# Mutating a nanobody against the enamine deaminase RidA

The target is the enamine deaminase RidA (YjgF/YER057c/UK114 family) from Actinokineospora auranticolor.

Target sequence: MINPATWSVAMGFNQGEVVSGHTRTLYASGQTAMGDDGNPRHAGDMAAQVALSLDNLAAVLGAAGMSLADLVRLTVYTTDVDLLLRHHGVLTSRLAAAGVAPHTTLLGVARLAIPPLLVELEGTAVA

Starting nanobody, numbered sequentially along the chain: DVQLVESGGGLVQPGGSLRLSCAASESIISTYLMAWYRQGPGEQRELVAVITKNGDLWYADSVKGRFTISRDNAKNMVYLLMSNLRPEDTAVYYCNRSESGPWGQGTQVTVSS

Predicted starting complex, target first:
């Protein structure tokens, strides 16, 4: 774990991590609250969208023979940072249950490609 | 909590048009994403159209090109203009800012010859 500054450790994250000895890398496309039919779900409901986005990310990982425990990086895009932070426990509890703390960037964006969507998760995993 | 009241439904022939209205009890239309849903007989409620707080629009494939969502912030109103109606558009239509509710009574749209 890499921490040239330590302020982030008190907030529950490291500045970086060197990952070595893996043989496979998965670059997941951004995952959102899309249903199996290709329609957005949970319009207006950030907590439910975070939960479904995580389910969809886990499904991509599972199809590659991996799991959430293999995540090394997570980028979180949202149309409403304050709303996401109010429901942030949905994300952190799910990752903690999987025993993983991926290096995370959280950004506000003007919109996602599909307008009812509030959050998008972009993950990188290694095994 | 803000009350949302749907109106403007009715019986129409195929190919006809209706404009649904959604009245908010408070000034919330510009602050939240607003959506129209519908529930046909024996079916689950489905998302039909969305207008985001920034004015971006989304439509379900089944209604794209035929339905138009809009809003009037000064009047606290959201509208759904439905054109070229088909029998499969028959449903109770609801507006809401969140799928988790609470839901109003809705307004019935019936498309039949």
């Amino acid at each position: 774990m890499i921490n040239p500054a330590t302020w982030s450790v008190a907030m529950g994250f490291n500045q970086g991590e060197v990952v070595s000895g893996h043989t496979r890398t998965l670059y997941a496309s951004g995952q959102t609250a899309m249903g199996d039919d290709g329609n957005p779900r949970h319009a207006g409901d950030m907590a439910a969208q975070v939960a479904l986005s995580l389910d969809n990310l886990a499904a991509v990982l599972g199809a590659a023979g991996m799991s959430l425990a293999d995540l090394v990086r997570l980028t979180v895009y949202t149309t409403d940072v304050d709303l996401l932070l109010r429901h942030h426990g949905v994300l952190t509890s799910r990752l903690a249950a999987a025993g993983v703390a991926p290096h995370t960037t959280l950004l506000g964006v003007a919109r996602l490609a599909i307008p009812p969507l509030l959050v998008e998760l972009e993950g990188t995993a290694v095994a | 909590d803000v009350q949302l009241v749907e109106s403007g439904g009715g019986l129409v022939q195929p190919g006809g048009s209706l404009r649904l209205s959604c009245a908010a009890s408070e000034s919330i239309i510009s602050t939240y994403l607003m959506a129209w849903y519908r529930q046909g007989p024996g079916e689950q409620r489905e998302l039909v159209a969305v207008i985001t707080k920034n004015g971006d629009l989304w439509y379900a494939d089944s209604v794209k090109g035929r339905f138009t969502i809009s809003r009037d912030n000064a009047k606290n109103m959201v509208y759904l203009l439905m054109s070229n109606l088909r029998p499969e558009d028959t449903a109770v239509y609801y507006c809401n800012r969140s799928e988790s509710g609470p839901w109003g009574q809705g307004t019935q749209v019936t498309v039949s010859s």

All structures and binding changes here are computed predictions, not measurements.

## 1. W58I, S98N, E99S

The binder's W58, in CDR2, rests against target P40, P115 and P116. In CDR3, S98 grazes target A43, G44 and D45, while E99 hydrogen-bonds to target H42 and the A43 backbone. If you make W58I, S98N and E99S, predicted binding drops sharply.

The mutant has no reliable placement on the target and is dropped. Isoleucine may be too small to cover the prolines as tryptophan does, though the three mutations cannot be separated.

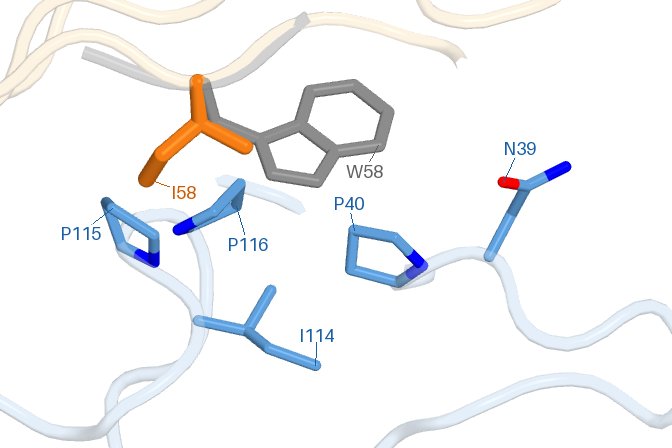
W58I laid onto the parent's pose near target P40, P115 and P116, with the old side chain gray, the new one orange and target residues blue. Throughout, dashed lines are the polar contacts of just the one model drawn; some don't hold up in repeat predictions, and the text doesn't count them.

## 2. L33P, N54L, D56W

The binder's L33, in CDR1, contacts target P116. In CDR2, N54 brushes target A110, and D56 lies against target R111 and P115, forming a salt bridge with the arginine. As a variant of the parent sequence, this mutant is predicted to be a far weaker binder.

No convincing complex emerges, so the parent stays. D56W removes a charge pair, and proline could distort CDR1.

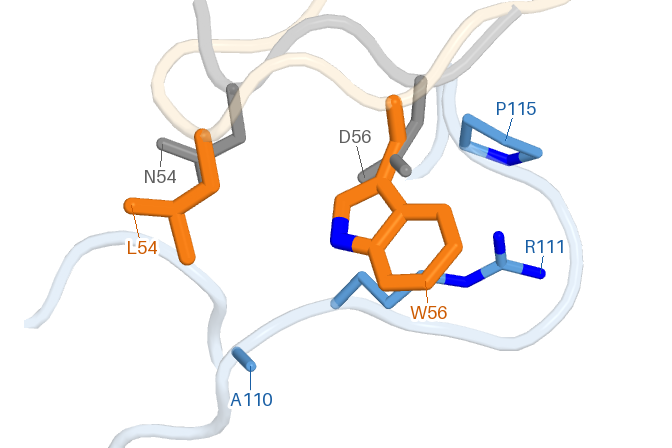
D56W and N54L near target A110, R111 and P115.

## 3. L33I, T52I, S100A

The binder's L33 touches target P116, T52 in CDR2 touches target P115, and S100 in CDR3 only skims target D45. If these mutations are made, the binder is expected to bind better.

I33 now reaches target L118 as well as P116, I52 adds target R111, and A100 sits against target D45. Elsewhere, binder Y32 settles on target T79 and L118, and S98 hydrogen-bonds to the target G44 backbone. Binder K53 loses its salt bridge to target D80, and D56 leaves target P115.

The isoleucines plausibly fit the nonpolar surface of proline, leucine and the arginine stem better, though no mutation is isolated. All three carry forward as the new parent sequence.

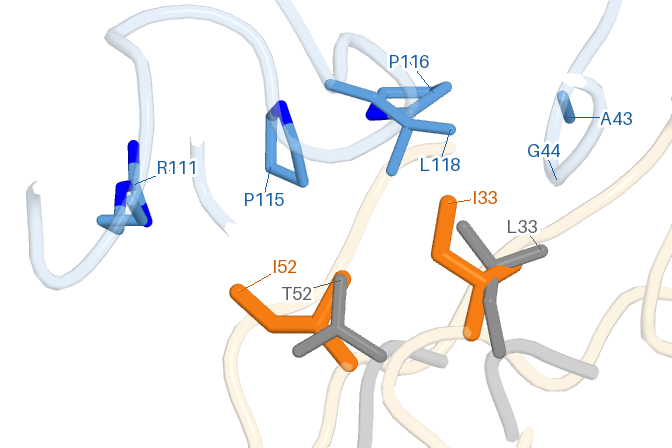
L33I and T52I beside target R111, P115, P116 and L118.

## 4. Y32N, D56S, E99Q

The binder's Y32, in CDR1, covers target T79 and L118, D56 pairs with target R111, and E99 bonds to the backbone of target H42 and A43. My guess from the prediction is that these mutations greatly weaken binding.

The mutant cannot be placed with confidence and is set aside. Giving up both an aromatic ring and a salt bridge is a likely cause.

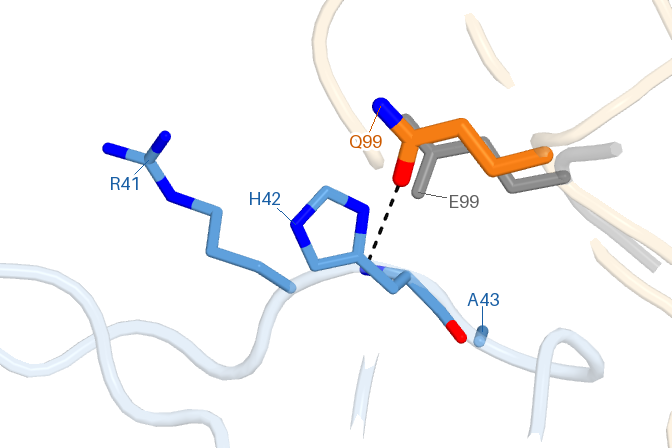
E99Q beside target R41, H42 and A43.

## 5. I33L, I52T, S98D

The binder's I33 contacts target P116 and L118, I52 contacts target R111 and P115, and S98 bonds to the target G44 backbone. If you restore L33 and T52 and add S98D, predicted binding falls steeply.

L33 makes only glancing contacts, T52 keeps just target P115, and D98 puts a negative charge near target D45. Binder Y32 leaves target T79 and L118, while the starting contacts of binder K53 with target D80 and binder D56 with target P115 return. Looser packing and charge repulsion probably both contribute. The parent stays.

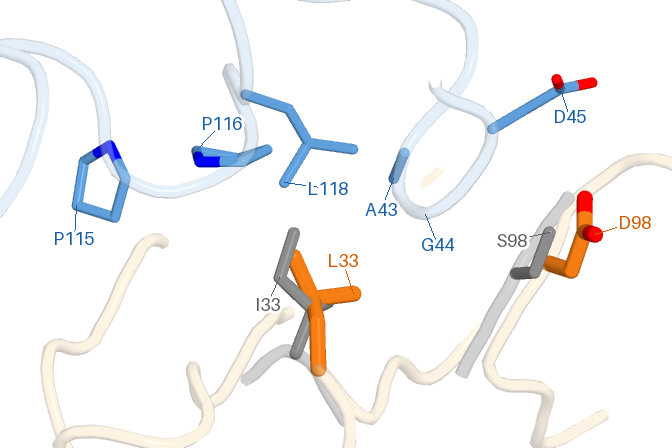
I33L and S98D near target G44, D45, P116 and L118.

## 6. I33A, I52T, E99S

The binder's I33 and I52 cover target R111, P115, P116 and L118, and E99 holds target H42 and A43. Relative to the parent sequence, this mutant is a much weaker binder in the model.

A33 makes no lasting contact, T52 loses target R111, and binder Y32 again leaves its site. S99 still touches target H42 and bonds to the A43 backbone, so the lost nonpolar bulk looks the likelier problem. Nothing carries forward.

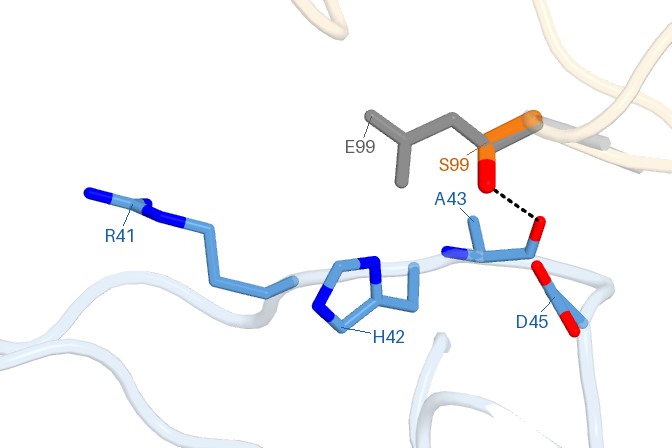
E99S beside target H42, A43 and D45.

## 7. Y32F, I52V, S98R

The binder's Y32 lies on target T79 and L118, I52 on target R111 and P115, and S98 on target G44. If these mutations are made, the binder is predicted to bind far worse.

With no dependable pose, the mutant is dropped. Y32F and I52V are small trims, whereas arginine may be too long to sit near the target backbone, even with acidic target D45 close by.

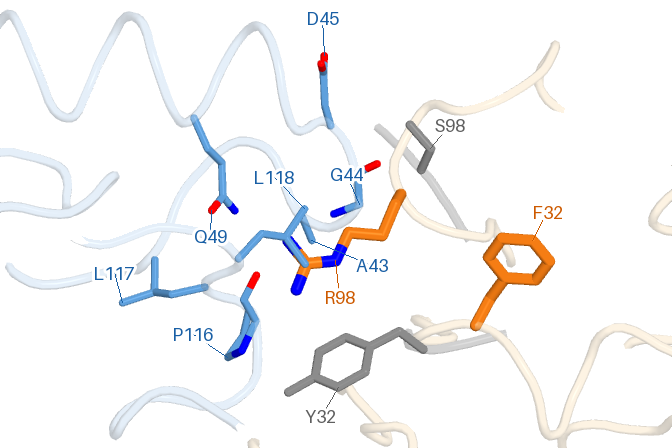
S98R and Y32F laid onto the parent's pose near target G44, D45 and L118.

## 8. I52T, E99S, A100E

The binder's I52 meets target R111 and P115, E99 meets target H42 and A43, and A100 meets target D45. The prediction is that these mutations weaken binding severely.

S99 keeps the backbone bond to target A43, but E100 brings a like charge close to target D45, probably repelling it. T52 loses target R111, binder Y32 disengages, and binder I33 loses target L118. The return of binder K53's salt bridge to target D80 evidently does not compensate. The parent stays.

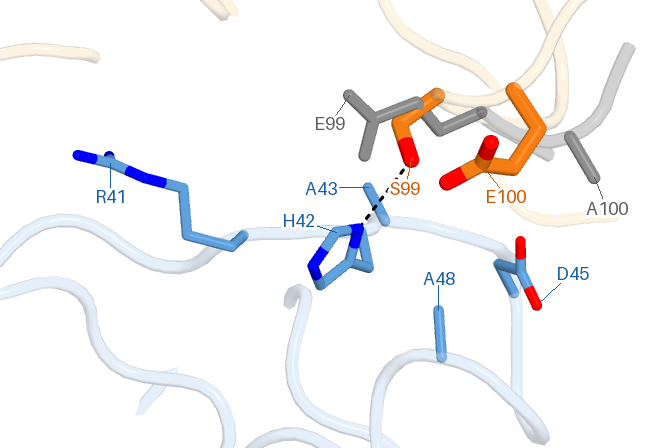
E99S and A100E beside target H42, A43 and D45.

## 9. I52T, S98D, E99S

The binder's I52 touches target R111 and P115, while S98 and E99 follow the backbone from target H42 to G44. If you make these mutations, modelled binding goes down heavily.

The contacts mirror mutant 8, with D98 now the acid facing target D45. Every T52 mutant so far loses binder Y32's contacts, which suggests that I52 helps seat the nanobody so that CDR1 reaches the target. This mutant is also discarded.

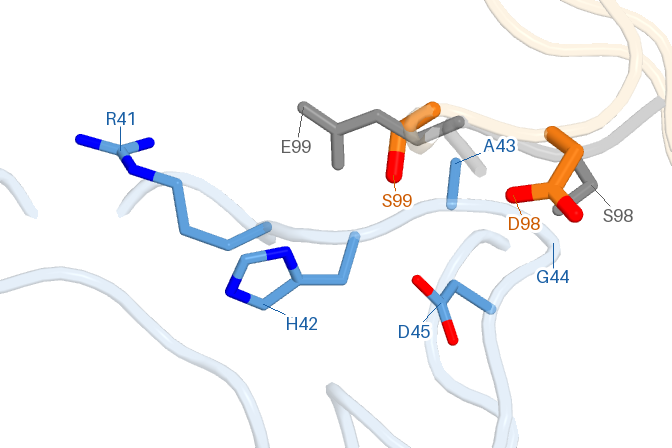
E99S and S98D beside target H42, A43, G44 and D45.

## 10. I52W, L57Y, W58D

In the binder's CDR2, I52, L57 and W58 surround target P115, though L57 only brushes it. W58 also covers target P40 and P116. This variant of the parent sequence is expected to be a far weaker binder.

No credible pose is found, and the parent stays. Aspartate is a poor partner for proline rings, and tryptophan may overfill position 52.

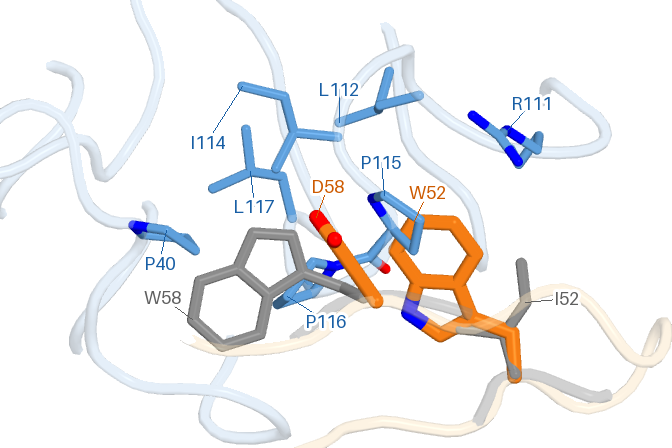
W58D and I52W laid onto the parent's pose near target P40, R111, P115 and P116.

## 11. Y32R, I33V, S98L

The binder's Y32 and I33 share target L118 and touch target T79 and P116 respectively. S98 bonds to target G44. If these mutations are made, the binder should bind much worse, by prediction.

Its placement is uncertain, and it is dropped. Arginine puts charge on a largely nonpolar contact and leucine has no side-chain hydrogen bond to offer, so either could be responsible.

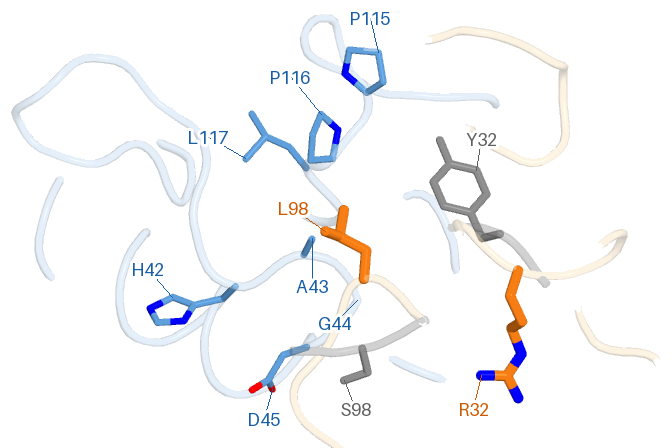
S98L and Y32R laid onto the parent's pose near target G44, D45, P115 and P116.

## 12. L57S, E99G, A100F

The binder's L57 grazes target P115, E99 holds target H42 and A43, and A100 touches target D45. Going by the model, my guess is that these mutations greatly weaken binding.

No well-defined complex results, so the parent stays. Glycine may loosen CDR3, and phenylalanine may crowd target D45.

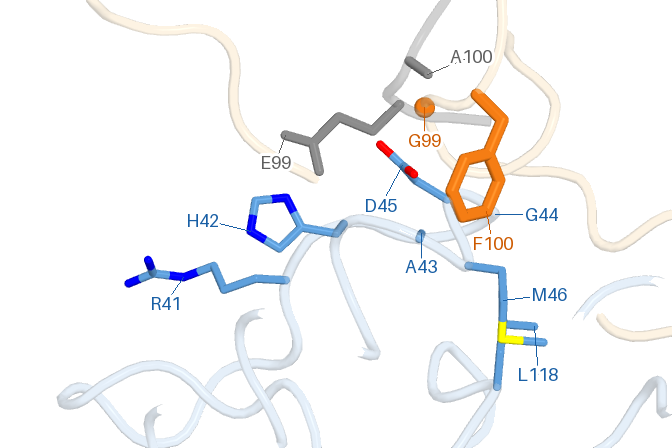
E99G and A100F laid onto the parent's pose near target H42, A43 and D45.

## 13. Y32H, I52S, A100M

The binder's Y32 rests on target T79 and L118, I52 on target R111 and P115, and A100 on target D45. If you make these mutations, predicted binding plunges.

The mutant finds no reliable pose and is set aside. Histidine and serine are smaller and more polar than the residues they replace, which probably thins the nonpolar contact.

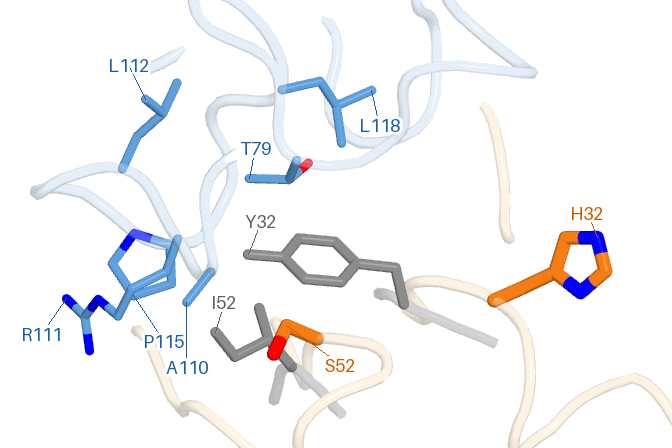
Y32H and I52S near target T79, R111, P115 and L118.

## 14. Y32G, R97F, S98D

The binder's Y32 covers target T79 and L118. In CDR3, R97 skims target A43 and G44, and S98 bonds to G44. Against the parent sequence, this mutant is a far weaker predicted binder.

It cannot be docked convincingly, and the parent stays. Glycine removes the ring entirely, and D98 probably clashes in charge with target D45 again.

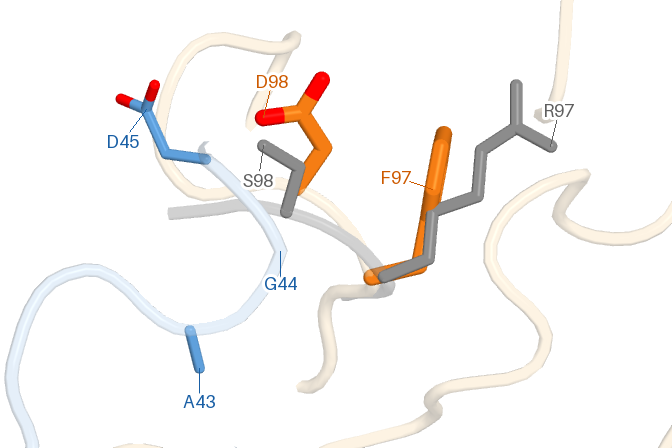
S98D and R97F beside target A43, G44 and D45.

## 15. I33V, L57H, A100L

The binder's I33 contacts target P116 and L118, L57 brushes target P115, and A100 contacts target D45. If these mutations are made, the binder is expected to bind worse.

H57 and L100 keep their predecessors' contacts, but V33 only grazes target A43, G44 and L118. Binder L47 loses target P116, S98 loses its bond to target G44, and E99 comes close to the like-charged target D45. The shorter valine or bulkier leucine may shift the fit. The parent stays.

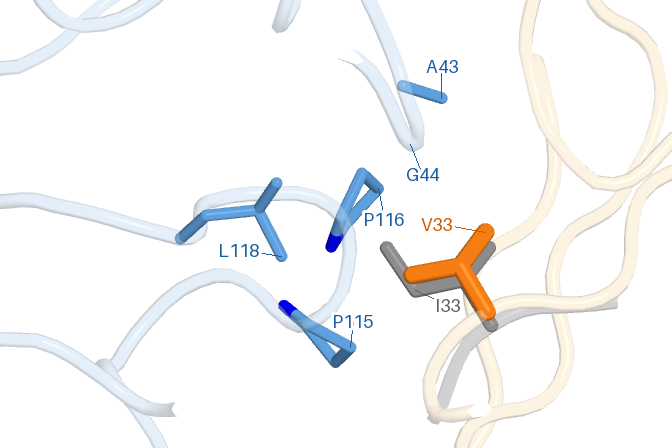
I33V near target A43, G44, P116 and L118.

## 16. Y32H, L57G, S98Q

The binder's Y32 touches target T79 and L118, L57 skims target P115, and S98 bonds to target G44. The model suggests that these mutations weaken binding drastically.

The mutant lacks a trustworthy pose and is dropped, like every Y32 replacement so far. Glycine could also loosen the strand beside binder W58.

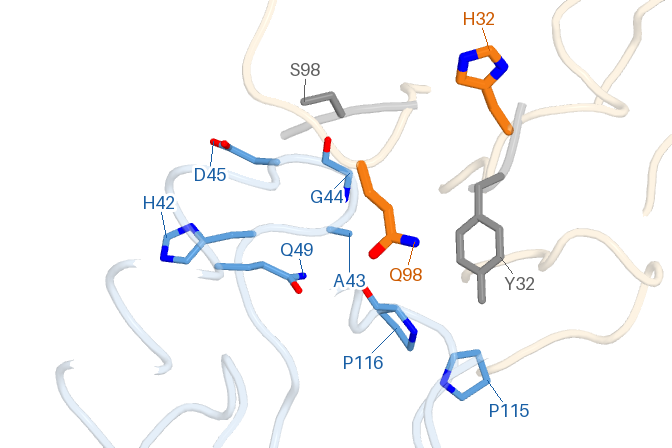
S98Q and Y32H laid onto the parent's pose near target G44, D45, P115 and P116.

## 17. L57V, S98N, E99S

The binder's L57 brushes target P115, S98 bonds to the target G44 backbone, and E99 bonds to the backbone of target H42 and A43. If you make these mutations, predicted binding goes up.

V57 still only grazes target P115. N98 keeps the G44 bond and also touches target D45, while S99 keeps the H42 contact and the A43 backbone bond. Neutral residues plausibly suit this acidic neighbourhood, although no mutation is isolated. All three carry forward.

S98N and E99S also appear in mutant 1, which points to W58I as the problem there, though the parent sequence differs.

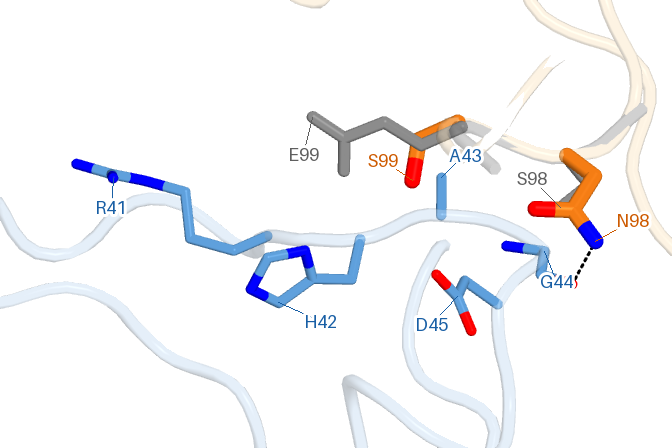
E99S and S98N beside target H42, A43, G44 and D45.

## What this target wants

Mutant 17 is the best overall, carrying L33I, T52I, L57V, S98N, E99S and S100A. It is predicted to bind far better than the start, with moderate confidence in the interface.

Final sequence: DVQLVESGGGLVQPGGSLRLSCAASESIISTYIMAWYRQGPGEQRELVAVIIKNGDVWYADSVKGRFTISRDNAKNMVYLLMSNLRPEDTAVYYCNRNSAGPWGQGTQVTVSS

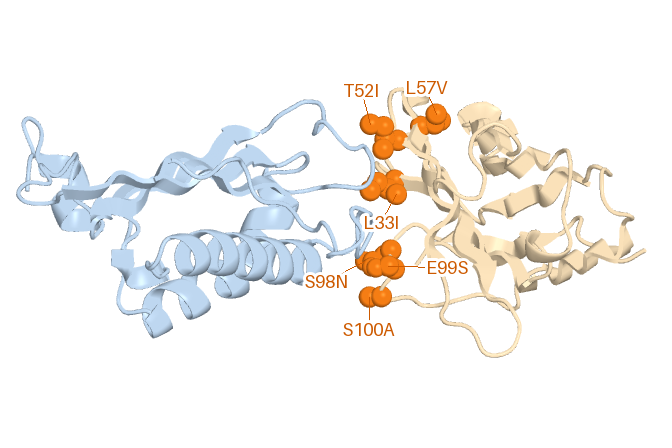
The final complex, with the target pale blue, the binder pale orange and side chains that differ from the start as orange spheres.

The predictions favor nonpolar cover for the target loop bearing P115, P116 and L118. Binder W58 spans target P40, P115 and P116, I52 meets target R111 and P115, and I33 meets target A43, P116 and L118. Binder L47 and V50, never mutated, also rest on target P116.

They favor keeping binder Y32, which covers target T79 and L118 and, in the final design, hydrogen-bonds to the target A110 backbone. Binder D56 supplies the acid for target R111. Along target H42 to D45, the preference is for compact, neutral binder residues: N98 and S99 for backbone hydrogen bonds, followed by a small A100.

The predictions argue against acids at binder positions 98 and 100, bulky residues at 98 or 100, smaller residues at 33 or 52, and replacing Y32, D56 or W58. Because every mutant changes three positions, each preference is an inference from combined mutations.